A helical glutamate, flanked by leucines and close to the chain's N-terminal loop, marks this site on 4a-hydroxytetrahydrobiopterin dehydratase from Polynucleobacter. The binder is an antibody Fv. All complexes are models, and every binding outcome is predicted from them rather than measured.

Target sequence: MRPLSKSNPPNSLNDFIADLPDWQVSADSKVLSREFIFPDFKSAFQFMSLCANLAEELNHHPDWSNSWNRVAVSLTTHSANALTQLDLTMAKTMDQFSKDVLAG

Starting Fv: VH: QVQLQQSGAELMKPGASVKISCKATGYGKYGNISEWVKQRPGHGLEWIGEIDPVIGEINYNEKFKGKATFTADTSSNTAYMQLSSLTSEDSAVYYCARLFLTEDEAVFYWGQGTSVTVSS VL: DIKMTQSPSSMYASLGERVTITCKASQDVDDEVSWFQQKPGKSPKTLIYRASNLDDGVPSRFSGSGSGQDYSLTISSLEYEDMGIYYCLQYDDDPYTFGSGTKLEIK

The two are predicted to dock like this:
Amino acid sequence: MRPLSKSNPPNSLNDFIADLPDWQVSADSKVLSREFIFPDFKSAFQFMSLCANLAEELNHHPDWSNSWNRVAVSLTTHSANALTQLDLTMAKTMDQFSKDVLAG
Amino acid sequence: QVQLQQSGAELMKPGASVKISCKATGYGKYGNISEWVKQRPGHGLEWIGEIDPVIGEINYNEKFKGKATFTADTSSNTAYMQLSSLTSEDSAVYYCARLFLTEDEAVFYWGQGTSVTVSS
Amino acid sequence: DIKMTQSPSSMYASLGERVTITCKASQDVDDEVSWFQQKPGKSPKTLIYRASNLDDGVPSRFSGSGSGQDYSLTISSLEYEDMGIYYCLQYDDDPYTFGSGTKLEIK
Repeated sequence: MRPLSKSNPPNSLNDFIADLPDWQVSADSKVLSREFIFPDFKSAFQFMSLCANLAEELNHHPDWSNSWNRVAVSLTTHSANALTQLDLTMAKTMDQFSKDVLAG
Repeated sequence: QVQLQQSGAELMKPGASVKISCKATGYGKYGNISEWVKQRPGHGLEWIGEIDPVIGEINYNEKFKGKATFTADTSSNTAYMQLSSLTSEDSAVYYCARLFLTEDEAVFYWGQGTSVTVSS
Repeated sequence: DIKMTQSPSSMYASLGERVTITCKASQDVDDEVSWFQQKPGKSPKTLIYRASNLDDGVPSRFSGSGSGQDYSLTISSLEYEDMGIYYCLQYDDDPYTFGSGTKLEIK
């Protein structure tokens, strides 16, 4: 798995984080986190179900929790001890899933 | 069941541009990157670059910057490469590939190739 | 750019023979190496990913090994259908780079 900082100077972590404005980056730049908020539990669980399919397809799973209508997500790649392309793919896709669930 | 279908062979004049398409079917929605490769007789295989439309990353081999331009249409699962200002040096077979990335795997699936011939 | 030095450039081998092809990277590529087979007039076909993992549908006589800078592809018992050109590729760092290829012919 390629750590982001190894691959390409113009594709630095900061460039990708600019496209993820609702995500927070940890001080060591190893974790992306976001809390998703939905109208009710059913919507929150629908979101988590979509994310579960994504996680299984990538064989890459979030550290997350759910309380009623809230889903707290933390993303990192433990095997790389860093953020990787998989974390960015998940974050971007989770953002889209959230929009899809809220629109429907 | 993964299939990549490239557009057909092209006969081109020097100075023209050509756009090659690569459509994927039977592939998962996430974790794949479109790769482009040039093959000329006696020159082996050269990586042109890649596009990841999910994260918006495009990486060109410096040798091909200004020559190749990548785009993608996620709704049709199709990637494109445009070659500009064609010369005889651009005559080759061009492959697309999909690099399927998961935590465990990094597997290339290849298209059938597109022959581009540039003649005076 | 990471140079992949592939050897030999060509070889002749007999049916049933054990065949080994090597690639040396100019730096550690963290096992991010693939091996491909290309038959005449065909596109490359993936044999090995991440140095040692056999792709689905590839015969078990193929294996990959190595780490760091040194990688090998082995065919335990050569069969007629194994004729073709073999390439290694490192995809650890941009630009991705191929070995120059090994043409395998059967005596």

Binder residues are marked HC (heavy chain) or LC (light chain) and numbered sequentially along each; other residues are the target's. Initially, HC Lys29 and HC Tyr30 hydrogen-bond to Glu57 through their backbones, HC Ile55 rests against Phe16, Gln85, Leu88 and Thr89, and CDR-H3 engages Leu58 through His60. Each candidate modifies the baseline, the best design so far.

## Candidate 1

Swapping HC Gly28 to Lys, HC Phe100 to Arg and LC Asp94 to Thr improves predicted binding. Both HC positions previously grazed Glu57. Now the lysine packs against it and the arginine hydrogen-bonds to its backbone, while LC Thr94 makes no stable contact. Positive charge may suit this acidic spot, but the pose also shifts, and no swap is isolated. This becomes the baseline.

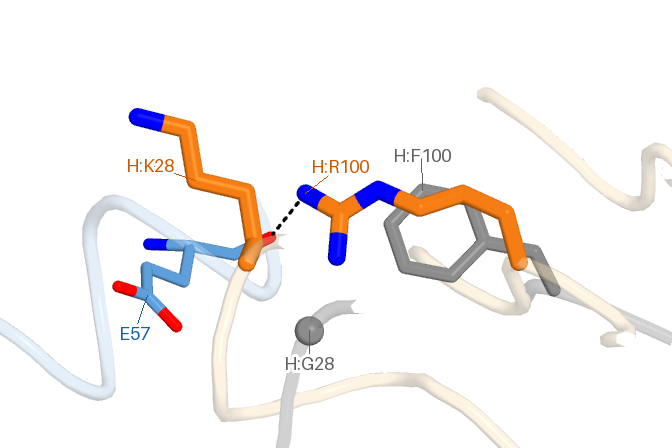
HC Gly28 to Lys and HC Phe100 to Arg beside Glu57, with old side chains gray, new ones orange and target residues blue. These views use one predicted model apiece and draw its polar contacts as dashes; the text counts only contacts that most of the models share.

## Candidate 2

With HC Leu101 to Glu and LC Arg50 to His, predicted binding is reduced. The glutamate packs against Met1 but gives up leucine's light contacts with Leu58 and Leu86. LC His50 loses touch with Met1, and LC Glu32 loses its hydrogen bond there. A carboxylate may fit poorly among these nonpolar side chains.

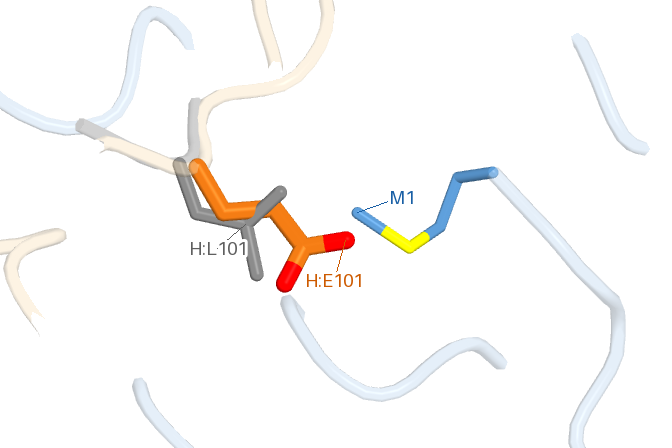
HC Leu101 to Glu beside Met1.

## Candidate 3

HC Gly31 to Thr with HC Thr102 to Gly comes out far behind in the prediction. HC Thr31 gains packing on Leu58, but HC Gly102 largely relinquishes it, and the pose moves. Removing the threonine side chain may both uncover Leu58 and loosen CDR-H3.

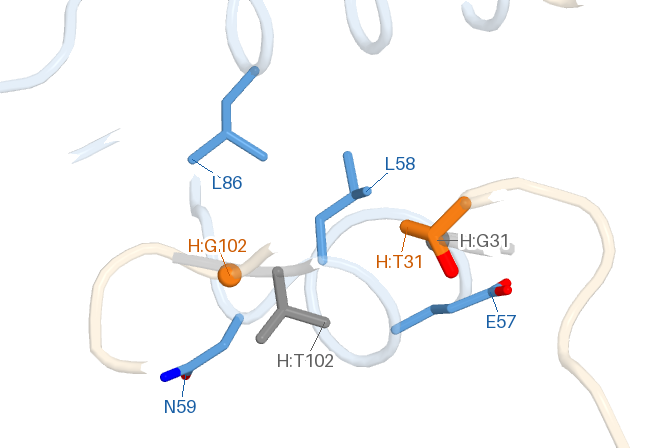
HC Thr102 to Gly and HC Gly31 to Thr with Glu57, Leu58, Asn59 and Leu86.

## Candidate 4

HC Lys28 to Val and HC Asp104 to Thr leave predicted binding essentially unchanged. Valine still packs against Glu57, and threonine preserves the hydrogen bond to Asn59, suggesting that neither contact needs a charge. The baseline stays.

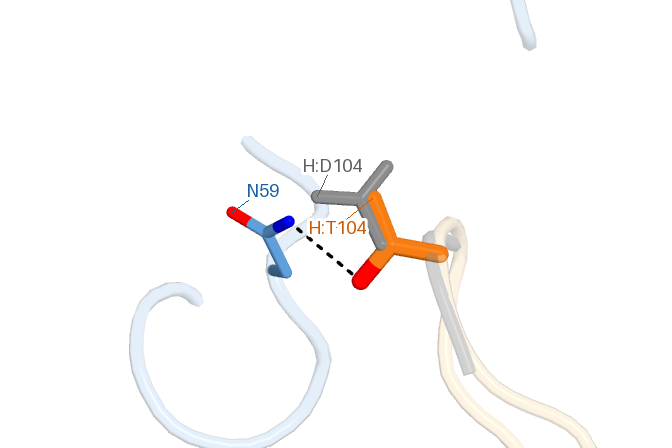
HC Asp104 to Thr beside Asn59.

## Candidate 5

Combining HC Lys28 to Pro with HC Val54 to Leu makes little difference to the prediction. Proline also packs against Glu57, and leucine sheds only a marginal contact with Thr93. Neither swap is kept.

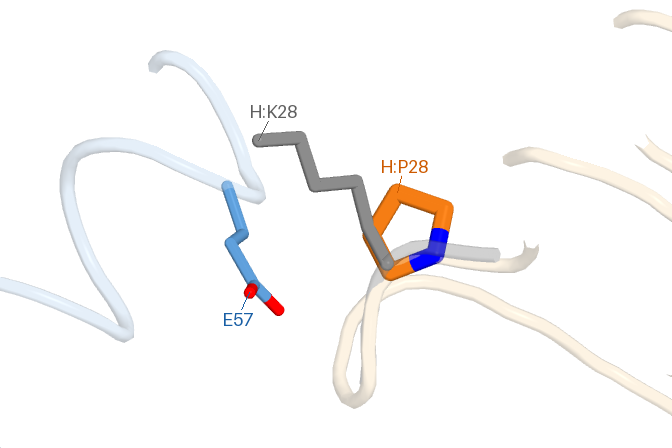
HC Lys28 to Pro beside Glu57.

## Candidate 6

HC Thr102 to Tyr, HC Asp104 to Asn and LC Val29 to Ala score far below the baseline in the prediction. The original residues packed on Leu58, hydrogen-bonded to Asn59 and brushed Arg2, respectively. The new complex cannot be modeled reliably, so crowding by the tyrosine is only a conjecture.

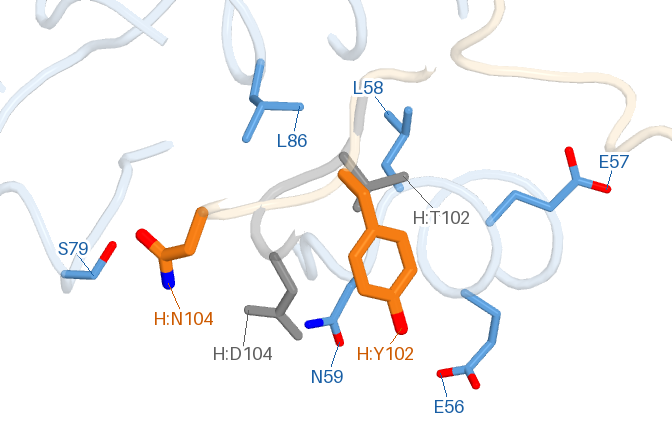
HC Thr102 to Tyr and HC Asp104 to Asn with Glu56 through Asn59, Ser79 and Leu86.

## Candidate 7

Predicted binding holds about level after HC Val54 to Ser and LC Asp30 to Asn. Serine drops the faint Thr93 contact. Asparagine keeps the packing on Arg2 but loses the hydrogen bond to its backbone, perhaps offset by a new salt bridge from LC Asp93 to Arg2. The baseline is retained.

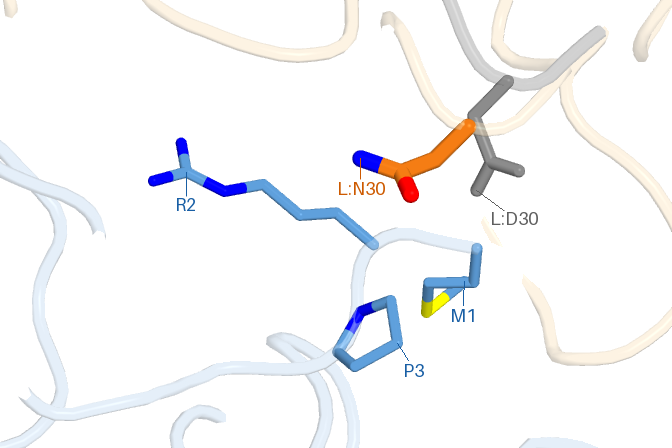
LC Asp30 to Asn beside Met1, Arg2 and Pro3.

## Candidate 8

HC Gly31 to Gln plus HC Leu101 to Tyr comes out ahead in the prediction. Where leucine made only glancing contacts, tyrosine packs against Met1 and Gln85 and hydrogen-bonds to the Arg2 backbone. Its ring and hydroxyl plausibly suit this partly polar surface, whereas the glutamine merely skims Glu57, Leu58 and Leu86. The pose shifts, bringing HC Ile55 against Phe16, Leu88 and Thr89. Both swaps carry forward.

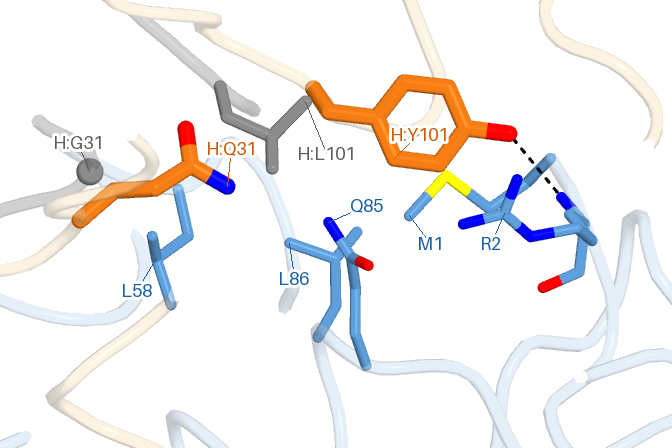
HC Leu101 to Tyr and HC Gly31 to Gln with Met1, Arg2, Leu58, Gln85 and Leu86.

## Candidate 9

Swapping HC Val54 to Leu and HC Arg100 to Ala reduces predicted binding. Valine packs on Thr89 in the current baseline, but leucine hardly reaches it. Alanine forfeits the hydrogen bond to the Glu57 backbone. Although HC Gln31 picks up such a bond, alanine may be too short to cover this spot.

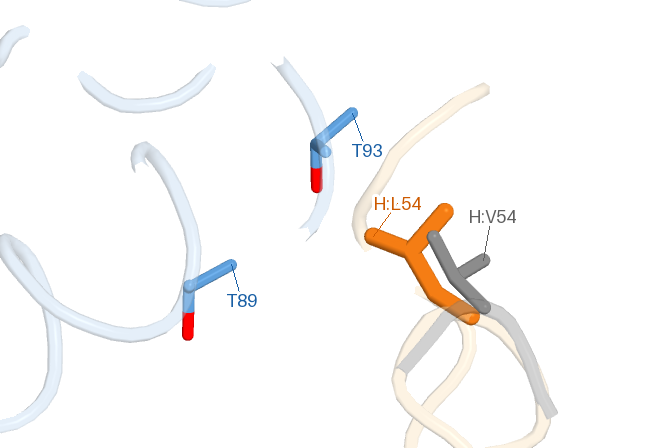
HC Val54 to Leu near Thr89 and Thr93, with the old binder overlaid on the new pose.

## Candidate 10

With HC Lys28 to His, HC Lys29 to Leu and HC Val54 to Trp, predicted binding falls sharply. The lysines had contacted Glu57, and the valine Thr89. No dependable pose emerges, so contacts cannot show which swap is responsible.

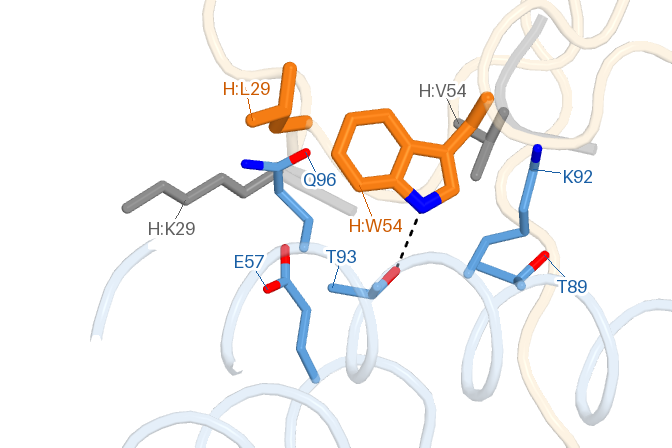
HC Val54 to Trp and HC Lys29 to Leu with Glu57, Thr89, Lys92, Thr93 and Gln96.

## Candidate 11

HC Asn32 to His and HC Arg100 to Phe score above the baseline in the prediction. Neither residue at HC position 32 makes steady contact. The restored phenylalanine, which only grazed Glu57 at the start, now packs against it in place of arginine's hydrogen bond, and HC Tyr30 gains contact with Asn53. Covering Glu57 may matter more than complementing its charge. Both swaps are kept.

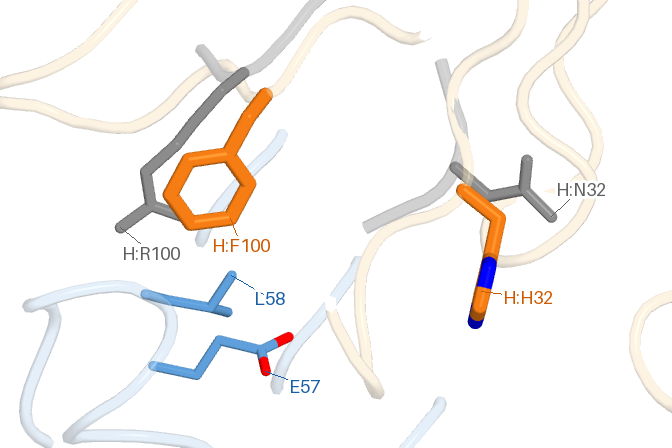
HC Arg100 to Phe and HC Asn32 to His with Glu57 and Leu58.

## Candidate 12

Predicted binding is improved by HC Asp52 to Asn with HC Glu57 to Gly. Asparagine lightly touches Gln85, where aspartate had no stable contact. Glycine gives up most of the glutamate's packing on Phe16, and HC Ile55 takes over there, plausibly a better partner for an aromatic ring. HC Tyr101 gains a backbone hydrogen bond to Gln85, and LC Tyr96 bonds to Arg2 as LC Asp93 loses its salt bridge. This is the new baseline.

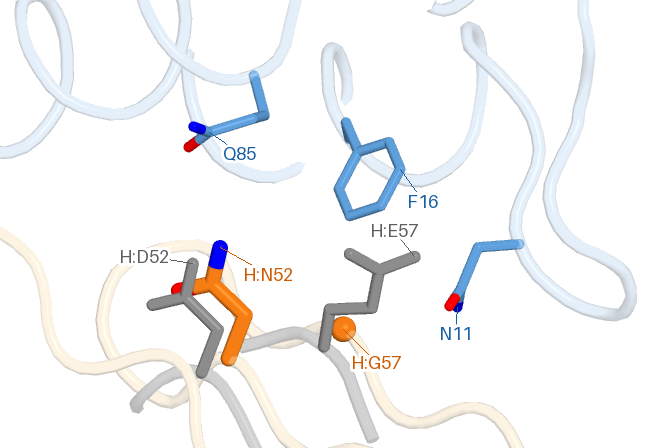
HC Glu57 to Gly and HC Asp52 to Asn with Asn11, Phe16 and Gln85.

## Candidate 13

Reverting HC Lys28 to Gly and HC Tyr101 to Leu comes out behind in the prediction. HC position 28 only skims Glu57 either way. Leucine packs against Met1 and Gln85 but loses tyrosine's hydrogen bonds to Arg2 and Gln85, the likelier source of the decline.

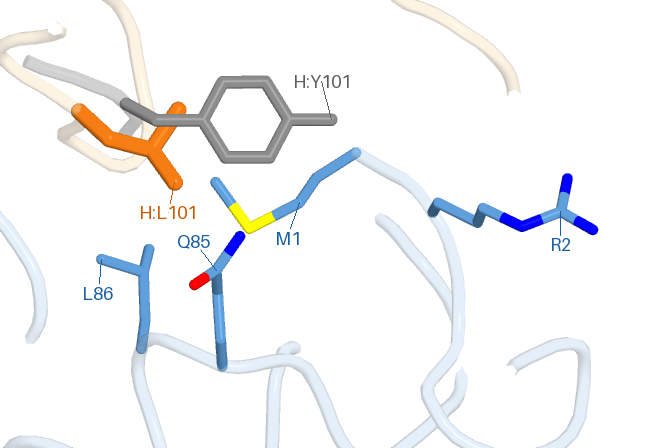
HC Tyr101 to Leu with Met1, Arg2, Gln85 and Leu86.

## Candidate 14

HC Val54 to Leu together with HC Glu103 to Thr lowers predicted binding. Leucine contacts Thr89 and Lys92, while HC Ile55 leaves Thr89. Threonine appears too short to reproduce the glutamate's hydrogen bonds to His60 and Ser79 or its packing on Thr77.

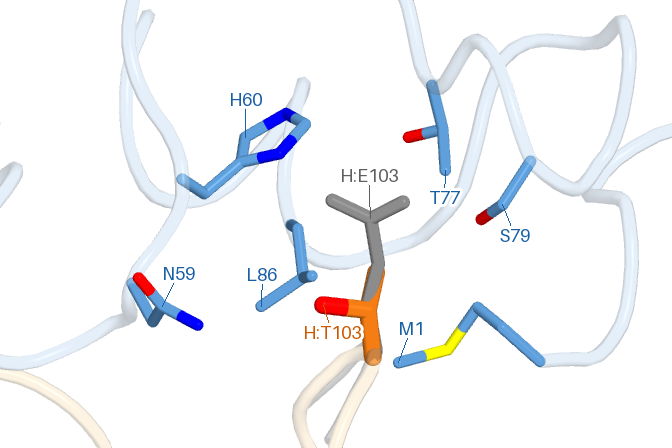
HC Glu103 to Thr with Met1, Asn59, His60, Thr77, Ser79 and Leu86.

## Candidate 15

After HC Ile55 to Gln and LC Tyr91 to Asp, predicted binding is greatly reduced. Glutamine retains Phe16 but trades packing on Leu88 and Thr89 for hydrogen bonds to Gln85, Thr89 and Lys92. The aspartate loses tyrosine's slight contact with Arg2, and the pose shifts. The added bonds may compensate poorly for nonpolar packing, though the LC swap could also be responsible.

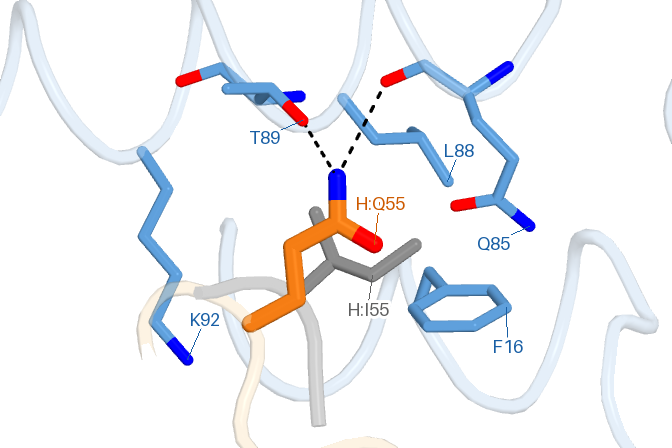
HC Ile55 to Gln with Phe16, Gln85, Leu88, Thr89 and Lys92.

## Candidate 16

HC Lys28 to Trp with LC Tyr91 to Lys falls far behind in the prediction. Tryptophan, like the lysine it replaces, only brushes Glu57, and LC Lys91 makes no steady contact. These small changes explain little, but HC Phe100 also loses its packing on Glu57 and HC Tyr101 its bond to Gln85. Both losses accompanied the previous LC Tyr91 swap, suggesting that this tyrosine supports CDR-H3.

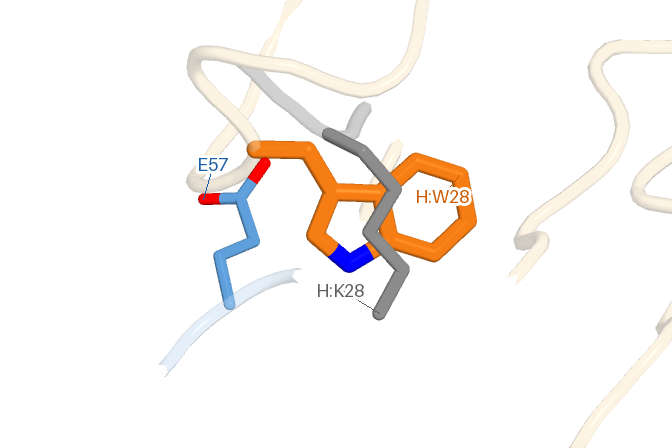
HC Lys28 to Trp beside Glu57.

## The final design

Candidate 12 is best overall, with a confidently modeled interface and predicted binding far above the start. It carries HC Lys28, Gln31, His32, Asn52, Gly57 and Tyr101, plus LC Thr94.

Final Fv: VH: QVQLQQSGAELMKPGASVKISCKATGYKKYQHISEWVKQRPGHGLEWIGEINPVIGGINYNEKFKGKATFTADTSSNTAYMQLSSLTSEDSAVYYCARLFYTEDEAVFYWGQGTSVTVSS VL: DIKMTQSPSSMYASLGERVTITCKASQDVDDEVSWFQQKPGKSPKTLIYRASNLDDGVPSRFSGSGSGQDYSLTISSLEYEDMGIYYCLQYDDTPYTFGSGTKLEIK

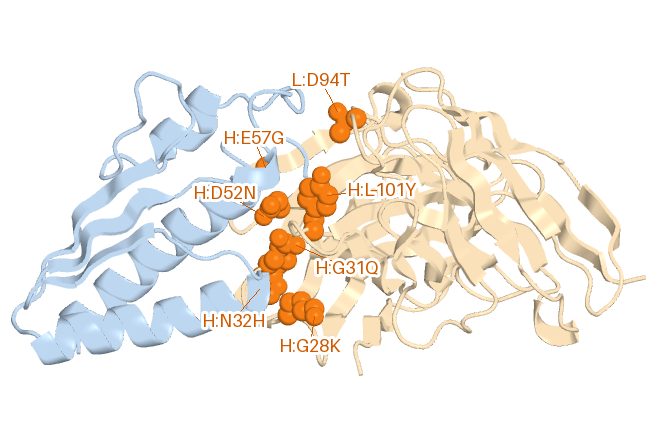
The final complex, with the target pale blue, the binder pale orange and side chains that differ from the start as orange spheres.

The predictions favor covering Glu57 with aromatic residues at HC positions 30 and 100, backed by CDR-H1 backbone hydrogen bonds. They favor nonpolar HC Ile55 against Phe16, Leu88 and Thr89, with compact HC Val54 alongside and HC Gly57 leaving room. In CDR-H3, the preferred set is a tyrosine at 101 spanning Met1, Arg2 and Gln85, a threonine at 102 against Leu58 and Leu86, a long acceptor at 103 for His60 and Ser79, and a small polar partner at 104 for Asn59. LC Tyr96 and LC Asp92 engage Arg2 and Lys6.

Because the swaps came in groups, the cautions are inferences. The models argue against charge at HC 101 or LC 91, glycine or tyrosine at HC 102, shortening HC 100 or 103, and replacing nonpolar packing at HC 55 with hydrogen bonds.